Mutations in an antibody Fv designed against a Phaeovulum DUF3572 family protein

An aspartate, set on a helical surface otherwise rich in nonpolar side chains, marked the site approached by an antibody Fv on a DUF3572 family protein from Phaeovulum. All structures and binding effects described here were computed, and none was measured.

Target sequence: MRIGQDTAEDLAASATIWLAGDPEIAGGFLSATGLAPEDLAQVAGDRGFLLAVLDYLLQRDDWVLAFARDQGIDPALPMLARQVLAGRAGMNWT

Starting Fv: VH: EVQLVESGGGLVQPGGSLRLSCAASGFTISGYSMHWVRQAPGKGLEWVASIFLPWGVKSYADSVKGRFTISADTSKNTAYLQMNSLRAEDTAVYYCARENYGGYRYKYTNRLDYWGQGTLVTVSS VL: DIQMTQSPSSLSASVGDRVTITCRASQSIKNYLAWYQQKPGSAPSLLIYSASTLQSGVPSRFSGSRSGTDFTLTISSLQPEDFATYYCQQSQLFGPFTFGQGTKVEIK

Modelled complex:
């Protein structure tokens, strides 16, 4: 199963909204990353932020399964998106 | 049914202040982003500000940064726009809108699906 | 900052005509584009989001497409109620957002 860069970013953005919908999960993400709400508008489109979202989601299998169910997607997609954003498919960083 | 009702518009002198309200019904704003979009007479739409309520993330158009503040009171299900240091070019109808971004597979979908009727702000000597 | 260049600024067409409106983004915005309709005296209403997805309740004569940074709204057979101004809007997570300048469609 392969997904492109745009799909991986789209899925990570969707995961951001999903995490934010539960105050406990959202608080844990902000605590783990050290981000304050005022920082988020500046970084939310960055690959690093989107990667951090997917890494956080992937820490819990029950979260991955719940996210996949809520989005109607294959539970394997979050890990594939994470791999694409991490640059394993030959991305050039500048 | 989803409704957004803006209020607080009126006539104000340059340099003055005004606070707009957007009262929501038919849904709870706490899970959404709320937006202000303005339209000067005879002109097009201009996005002004948004707040992502789950995390309190605020964003502003460059034209209003430092002068306008978006906020919300979830206990009143209401979003606000505090407008300070008003200028003639701020004259417009101000719309409140809800951002929806769910319900379509793994695609991040971002759209303003419900709009209020607008409230007129006139900045004139 | 992302700029959205919308064309034409206005057009006149007859009922039944195929109408095409375009928006060009100054850089890639993926599929993060919506189209809105605004009738005189009313608030805008959503027609299309994610470049090509019709909002619920929107007639099937409306369609959207993307080619790179060029986006197109098409009305396949113009109806009298389609007299309105149309706006594209780019979006991104947490903003900022940008509207095109609008296209006024007049029914001849």
């Amino acid at each position: 199963m392969r997904i492109g860069q745009d799909t991986a970013e789209d899925l990570a953005a969707s995961a951001t909204i999903w995490l934010a919908g539960d105050p406990e999960i959202a608080g844990g993400f902000l605590s783990a990353t050290g981000l304050a709400p005022e920082d988020l508008a500046q970084v939310a489109g960055d690959r690093g932020f989107l990667l951090a979202v997917l890494d956080y989601l992937l820490q819990r299998d029950d979260w991955v399964l719940a996210f996949a169910r809520d989005q109607g997607i294959d539970p394997a997609l979050p890990m594939l998106a994470r791999q694409v954003l991490a640059g394993r498919a030959g991305m050039n960083w500048t | 049914e989803v409704q957004l009702v803006e209020s607080g518009g009126g006539l104000v002198q340059p340099g003055g202040s005004l606070r707009l309200s957007c009262a929501a019904s038919g849904f709870t704003i706490s899970g959404y982003s709320m937006h202000w979009v303005r339209q000067a007479p005879g002109k097009g739409l201009e996005w002004v500000a948004s707040i992502f309520l789950p995390w309190g993330v605020k964003s502003y158009a460059d034209s209003v940064k430092g002068r306008f503040t978006i906020s919300a009171d979830t206990s009143k299900n209401t979003a606000y726009l505090q407008m300070n240091s008003l200028r003639a070019e701020d004259t417009a109808v101000y719309y409140c809108a809800r951002e929806n971004y769910g319900g379509y597979r793994y695609k991040y979908t971002n759209r303003l699906d419900y709009w209020g009727q607008g409230t007129l702000v006139t900045v004139s000597s | 900052d992302i700029q959205m260049t919308q064309s034409p600024s206005s057009l006149s067409a007859s009922v039944g005509d195929r109408v095409t409106i375009t928006c060009r983004a100054s850089q890639s915005i993926k599929n993060y584009l919506a189209w809105y309709q605004q009738k005189p005296g009313s608030a805008p209403s959503l027609l299309i989001y994610s470049a090509s997805t019709l909002q619920s309740g929107v007639p099937s004569r409306f369609s959207g497409s993307r080619s790179g940074t060029d986006f197109t709204l098409t009305i396949s057979s113009l109806q009298p109620e389609d007299f309105a101004t149309y706006y594209c809007q780019q979006s991104q997570l947490f903003g900022p957002f940008t509207f095109g300048q609008g296209t006024k469609v007049e029914i001849k």

Numbering is sequential along each chain. Binder residues are labelled heavy or light, and all others belong to the target. Each round was compared with the template, the best design up to that point.

Round 1. Heavy Arg105Tyr replaced a CDR-H3 arginine that hydrogen-bonded to the backbone of Gly72, in a target loop. The mutation was predicted to be neutral for binding, and the template was kept. The tyrosine made a backbone-to-backbone hydrogen bond with Gln71 instead, suggesting that this loop could be engaged without arginine.

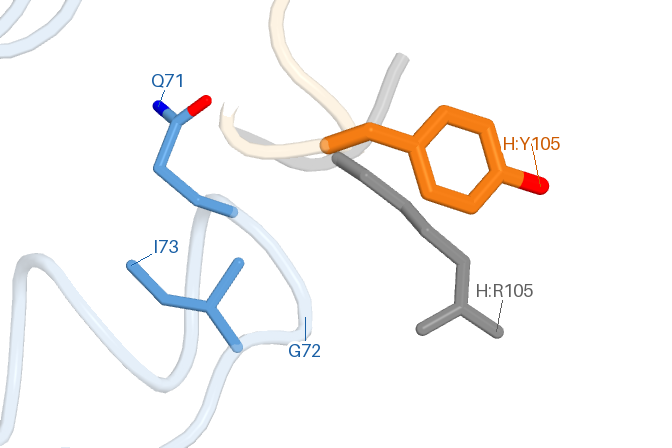
Heavy Arg105Tyr near target Gln71, Gly72 and Ile73, with the old side chain gray, the new one orange and target residues blue. In every panel, a dashed line is a polar contact in that particular model; the text follows the consensus of the predictions, so the two can differ.

Round 2. Light Phe94Leu changed a CDR-L3 residue resting against Leu40 and Ala44. With it in place, the binder was predicted to outperform the template, and replaced it. Leucine touched only Ala44, while heavy Val57 reached Pro37 and the heavy Lys107 backbone bonded to Ser14. A smaller hydrophobic side chain may have let the neighboring loops settle more easily.

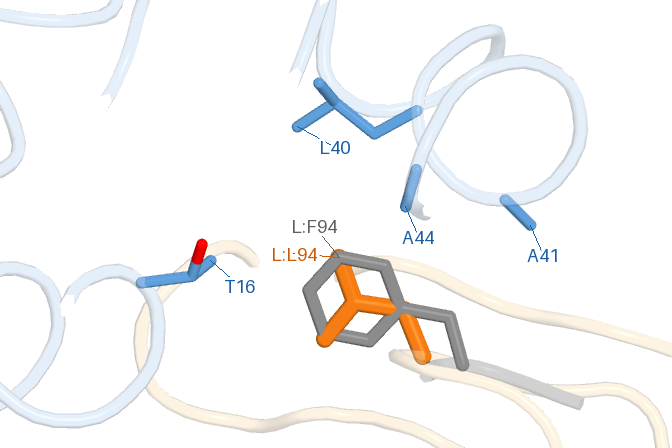
Light Phe94Leu with target Thr16, Leu40, Ala41 and Ala44.

Round 3. Heavy Tyr101Leu + heavy Tyr108Ser removed two CDR-H3 rings, the first lying against Ile17 and the second across Asp10, Ala13 and Ile17. Relative to the template, predicted affinity was lowered, and the pair was discarded. Heavy Leu101 still met Ile17, but heavy Ser108 made no lasting contact. Uncovering that helix face was a plausible cause, although the two mutations were not separated.

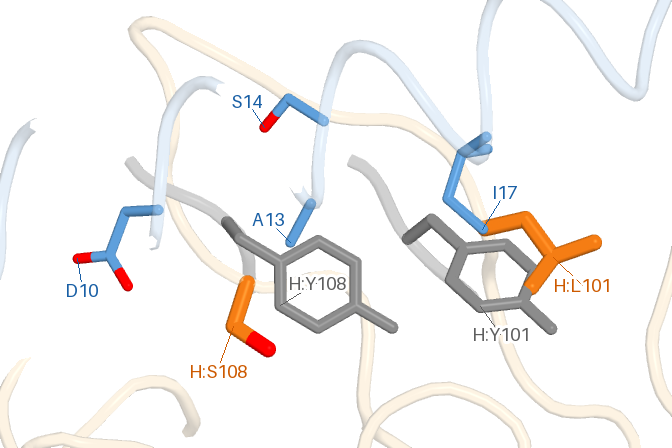
Heavy Tyr101Leu + heavy Tyr108Ser with target Asp10, Ala13, Ser14 and Ile17.

Round 4. Heavy Tyr108Phe took the hydroxyl off the ring covering Asp10, Ala13 and Ile17. Predicted affinity was classed as improved, and the variant became the template. Phenylalanine kept all three contacts, although heavy Arg105 and heavy Lys107 lost backbone hydrogen bonds. The ring probably supplied the useful packing, whereas the hydroxyl may have cost more to strip of water than it returned.

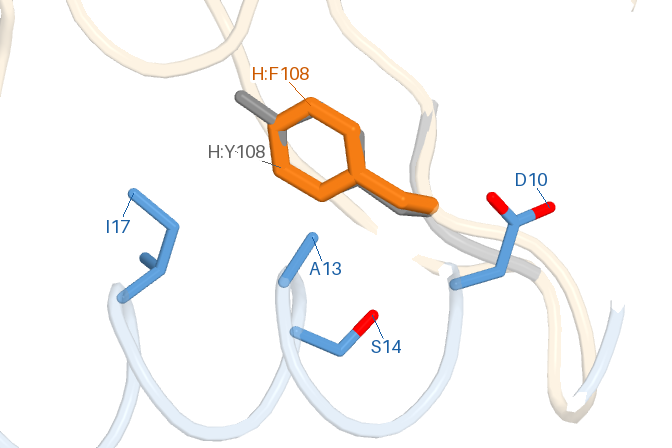
Heavy Tyr108Phe with target Asp10, Ala13, Ser14 and Ile17.

Round 5. Heavy Val57Trp + light Tyr32Trp enlarged a CDR-H2 valine touching Pro37, Leu40 and Ala41 and a CDR-L1 tyrosine that lay against Asp10 and hydrogen-bonded to it. Set against the template, the variant's predicted binding was far inferior, and it was dropped. Heavy Trp57 lost Ala41, while light Trp32 kept the hydrogen bond but leaned on Ala13 and Gly45. Heavy Pro54 left Ala20, and heavy Trp55 left Thr16 and Phe29. The added bulk seemed to unseat CDR-H2, though neither tryptophan could be singled out.

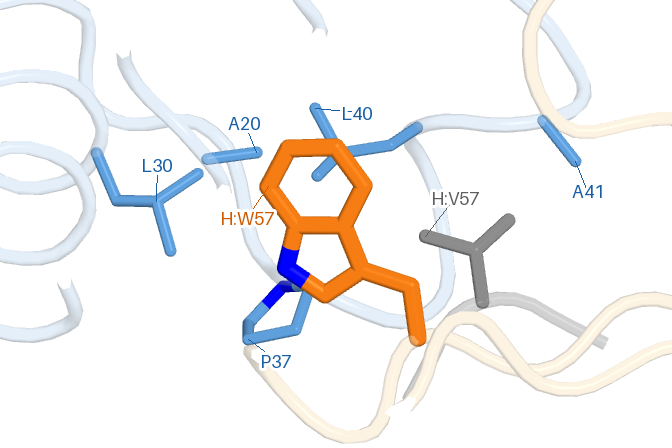
Heavy Val57Trp with target Ala20, Leu30, Pro37, Leu40 and Ala41.

Round 6. Heavy Tyr104Lys + heavy Lys107Gln altered two CDR-H3 residues that both grazed Gln71, the lysine also brushing Asp10 and Ser14. The pair favorably shifted predicted binding and was carried forward. Heavy Lys104 had no stable contact, and heavy Gln107 only skimmed Asp10 and Ser14. However, the heavy Phe108 backbone now bonded to Asp10, and heavy Arg105 reached Ile73. The benefit may have come indirectly through loop shape, and could not be assigned to either mutation.

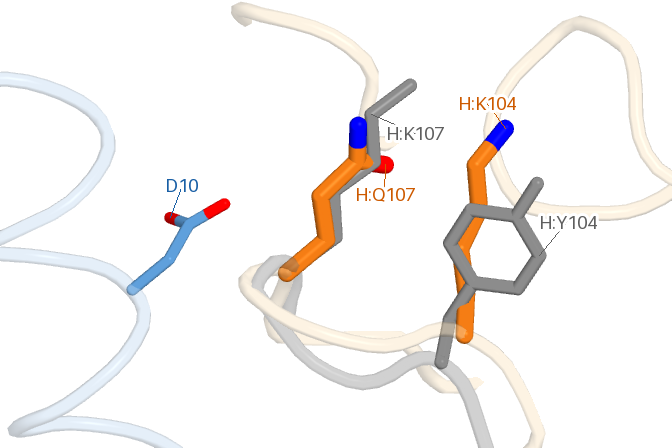
Heavy Tyr104Lys + heavy Lys107Gln with target Asp10.

Round 7. Light Leu94Pro replaced the leucine lying against Ala44. It was predicted to be unfavorable for binding and was not kept. Proline still touched Ala44, but light Leu93 lost Ala13 and light Tyr32 no longer packed against Asp10. Proline's constrained backbone may have distorted CDR-L3 and disturbed its neighbors.

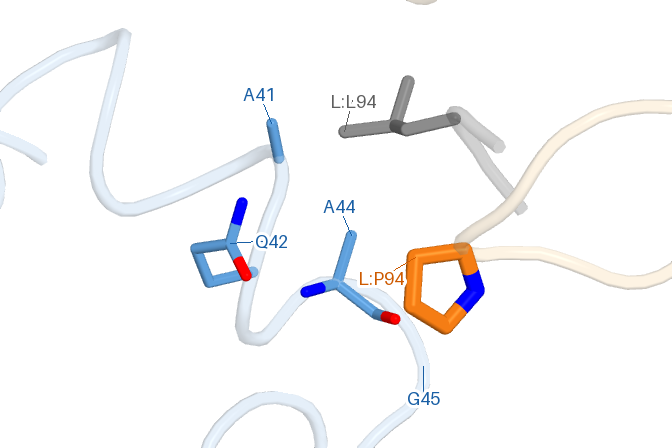
Light Leu94Pro with target Ala41, Gln42, Ala44 and Gly45, the old binder overlaid on the new pose.

Round 8. Heavy Phe108His exchanged the residue that covered Asp10, Ala13 and Ile17 and bonded to Asp10 through its backbone. With histidine in place, the binder was predicted to underperform the template by a wide margin, and was set aside. Only the Ala13 contact remained at this position, and light Lys30 lost its salt bridge to Asp10. A smaller, polar ring was probably a poor cover for this largely nonpolar patch.

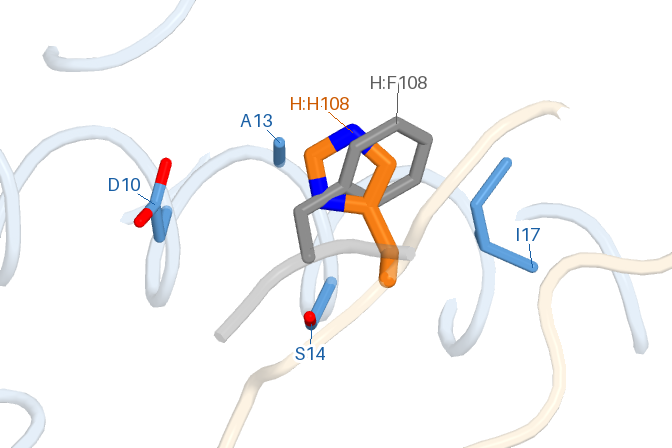
Heavy Phe108His with target Asp10, Ala13, Ser14 and Ile17.

Round 9. Heavy Phe108Tyr restored the hydroxyl to the ring spanning Asp10, Ala13 and Ile17. Predicted affinity was lowered relative to the template, so phenylalanine stayed. Tyrosine touched the same residues but lacked the backbone bond to Asp10. In agreement with round 4, the hydroxyl appeared to be a liability even when packing was preserved.

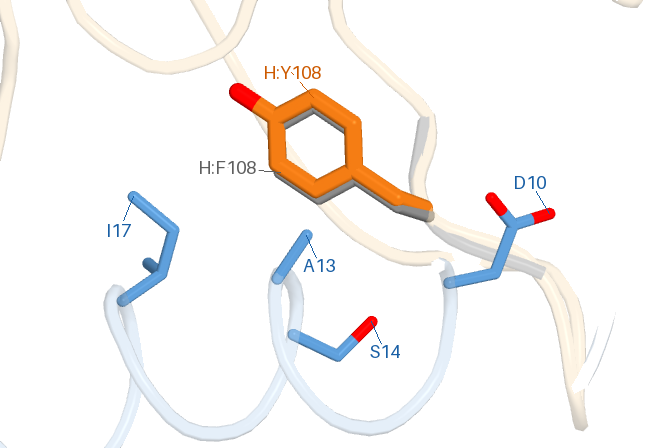
Heavy Phe108Tyr with target Asp10, Ala13, Ser14 and Ile17.

Round 10. Heavy Phe108Ser removed the ring from Asp10, Ala13 and Ile17 altogether. Predicted affinity was classed as severely compromised, and the template stood. Serine reached only Ala13 and Ser14, and the backbone bond to Asp10 disappeared, as did hydrogen bonds from heavy Trp55 to Ala26 and heavy Arg105 to Gly72. The large nonpolar side chain likely both covered the helix and steadied the wider interface.

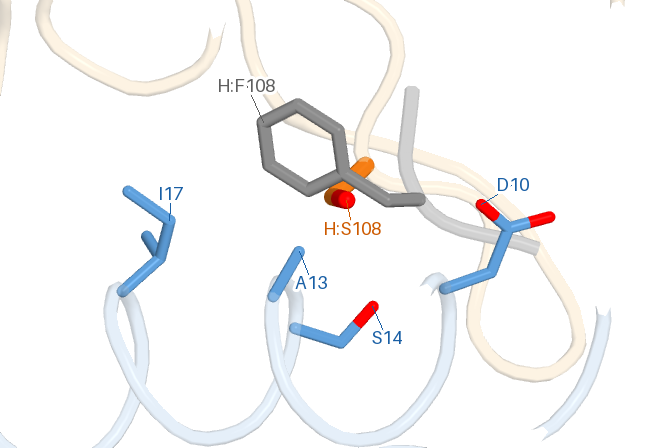
Heavy Phe108Ser with target Asp10, Ala13, Ser14 and Ile17.

Round 11. Heavy Gln107Arg put a positive charge on a residue that skimmed Asp10 and Ser14. The variant's predicted binding was inferior to the template's, and it was not retained. Arginine only brushed Asp10 and formed no salt bridge. A long cation may have been hard to accommodate without a firm partner, but the contacts gave no clear explanation.

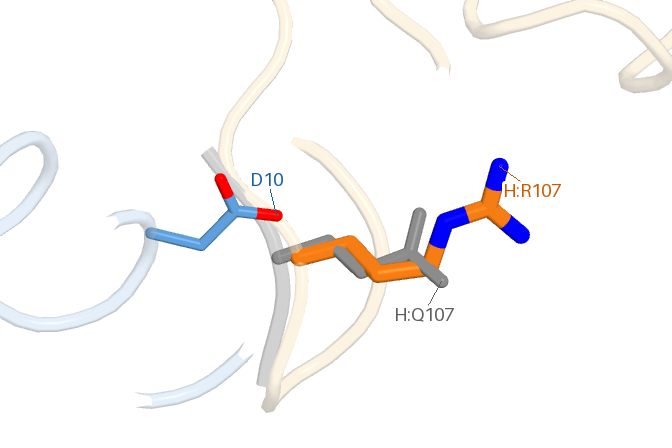
Heavy Gln107Arg with target Asp10.

Round 12. Heavy Arg105Thr shortened a residue that hydrogen-bonded to the Gly72 backbone and lay along Gly72 and Ile73. It left predicted binding where it was, and the template was unchanged. Threonine made only glancing contact with Gln71, Gly72 and Ile73. Taken with round 1, this implied that the arginine's contacts contributed little overall.

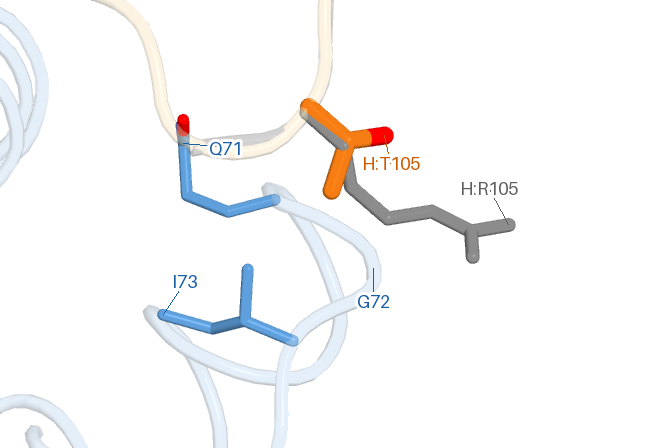
Heavy Arg105Thr with target Gln71, Gly72 and Ile73.

Round 13. Heavy Phe108Tyr + light Tyr32Phe added a hydroxyl to the ring over Asp10, Ala13 and Ile17 and removed one from the tyrosine hydrogen-bonded to Asp10. The pair was predicted to be unfavorable for binding and was discarded. Heavy Tyr108 kept its packing, but both positions lost their hydrogen bonds to Asp10, which light Phe32 scarcely reached. Given round 9, the heavy-chain mutation could have been enough to explain the decline.

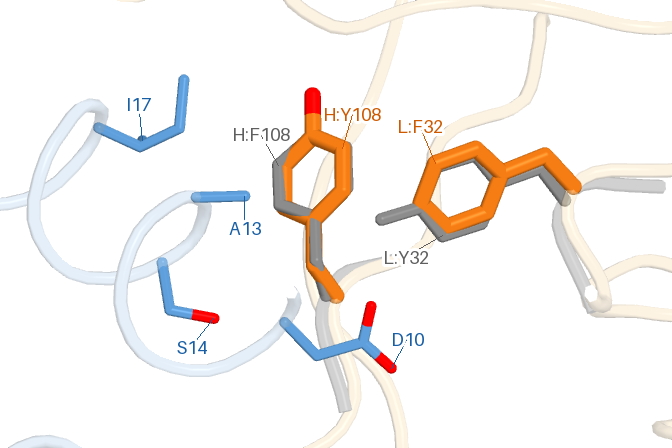
Heavy Phe108Tyr + light Tyr32Phe with target Asp10, Ala13, Ser14 and Ile17.

Round 14. Heavy Gln107Ala trimmed the glutamine that lightly touched Asp10 and Ser14. With alanine in place, the binder was predicted to match the template, which was kept. The alanine backbone hydrogen-bonded to Ser14. The glutamine side chain thus seemed dispensable, with either uncharged residue suiting this position better than arginine.

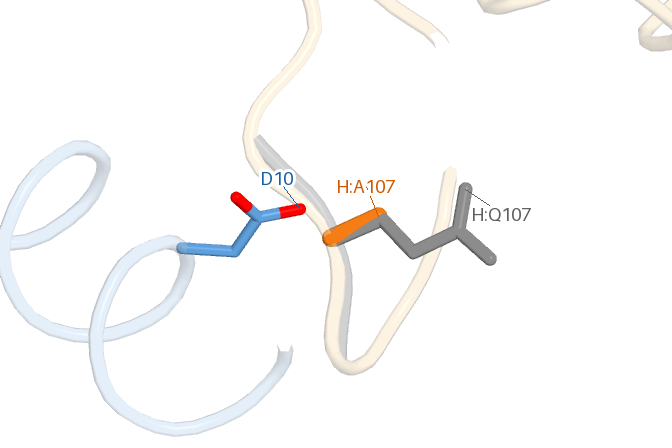
Heavy Gln107Ala with target Asp10.

Round 15. Light Tyr32Phe, now alone, removed the hydroxyl from the ring that lay against Asp10 and hydrogen-bonded to it. Predicted affinity was neither raised nor lowered, and tyrosine was retained. Phenylalanine kept the packing without the bond. That bond was apparently worth little, which pointed further to heavy Phe108Tyr as the cause in round 13.

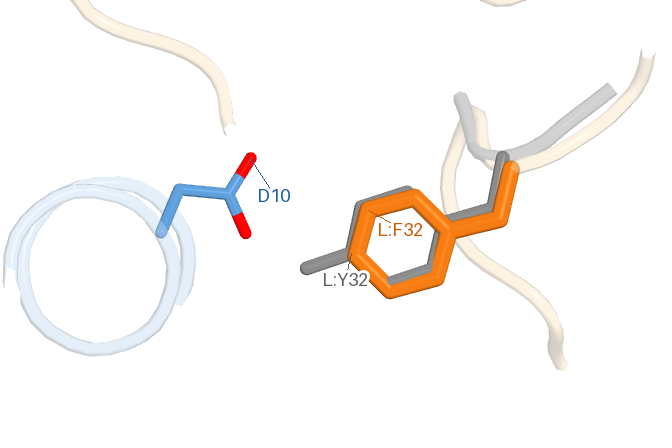
Light Tyr32Phe with target Asp10.

Round 16. Heavy Pro54Leu replaced a CDR-H2 proline resting on Ala20. Predicted affinity was classed as compromised, and the mutation was dropped. Leucine still met Ala20, but heavy Trp55 lost its hydrogen bond to the Ala26 backbone, and heavy Phe108 lost its bond to Asp10. Proline may have held the loop in a shape that positioned the adjacent tryptophan.

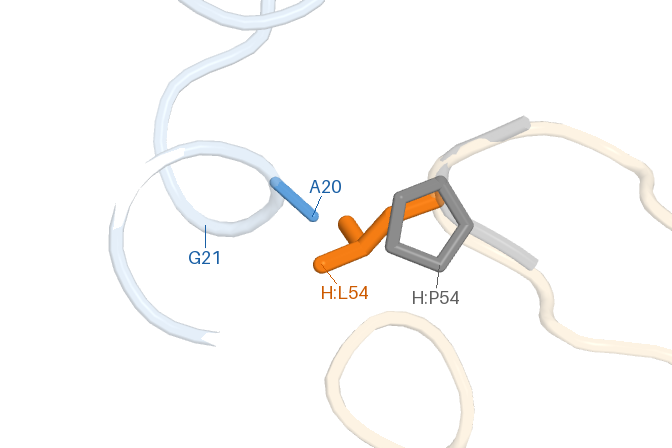
Heavy Pro54Leu with target Ala20 and Gly21.

The best design was the template from round 6, carrying light Phe94Leu + heavy Tyr108Phe + heavy Tyr104Lys + heavy Lys107Gln. It was predicted to bind far better than the starting Fv, with a confidently modelled interface.

Final Fv: VH: EVQLVESGGGLVQPGGSLRLSCAASGFTISGYSMHWVRQAPGKGLEWVASIFLPWGVKSYADSVKGRFTISADTSKNTAYLQMNSLRAEDTAVYYCARENYGGKRYQFTNRLDYWGQGTLVTVSS VL: DIQMTQSPSSLSASVGDRVTITCRASQSIKNYLAWYQQKPGSAPSLLIYSASTLQSGVPSRFSGSRSGTDFTLTISSLQPEDFATYYCQQSQLLGPFTFGQGTKVEIK

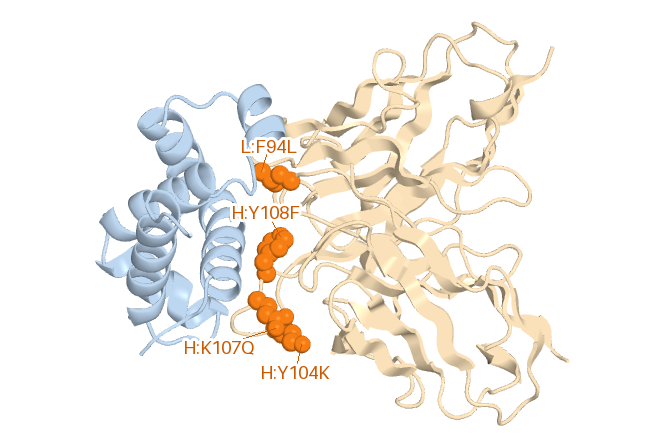
The whole final complex, with the target pale blue, the binder pale orange and side chains that differ from the start as orange spheres.

For this target, the predictions favored nonpolar cover of the helix face bearing Asp10, Ala13 and Ile17. Heavy 108 did best as phenylalanine, with tyrosine worse and histidine or serine far worse. Heavy Phe52, heavy Tyr101 and light Leu93 also lay against Ile17. Heavy Trp55, never mutated, contacted Thr16, Leu19, Ala20, Ala26, Phe29, Leu30 and Leu40, flanked by heavy Pro54 and heavy Val57. Beside Ala44, light 94 favored leucine over phenylalanine or proline.

Polar side-chain contacts appeared less decisive where tested. Light Lys30 paired with Glu9 and Asp10 but was not varied, light 32 accepted tyrosine or phenylalanine, heavy 105 tolerated tyrosine or threonine, and heavy 107 accepted glutamine or alanine. The predictions argued against polar side chains at heavy 108, arginine at heavy 107, leucine in place of heavy Pro54, and tryptophans introduced together at heavy 57 and light 32.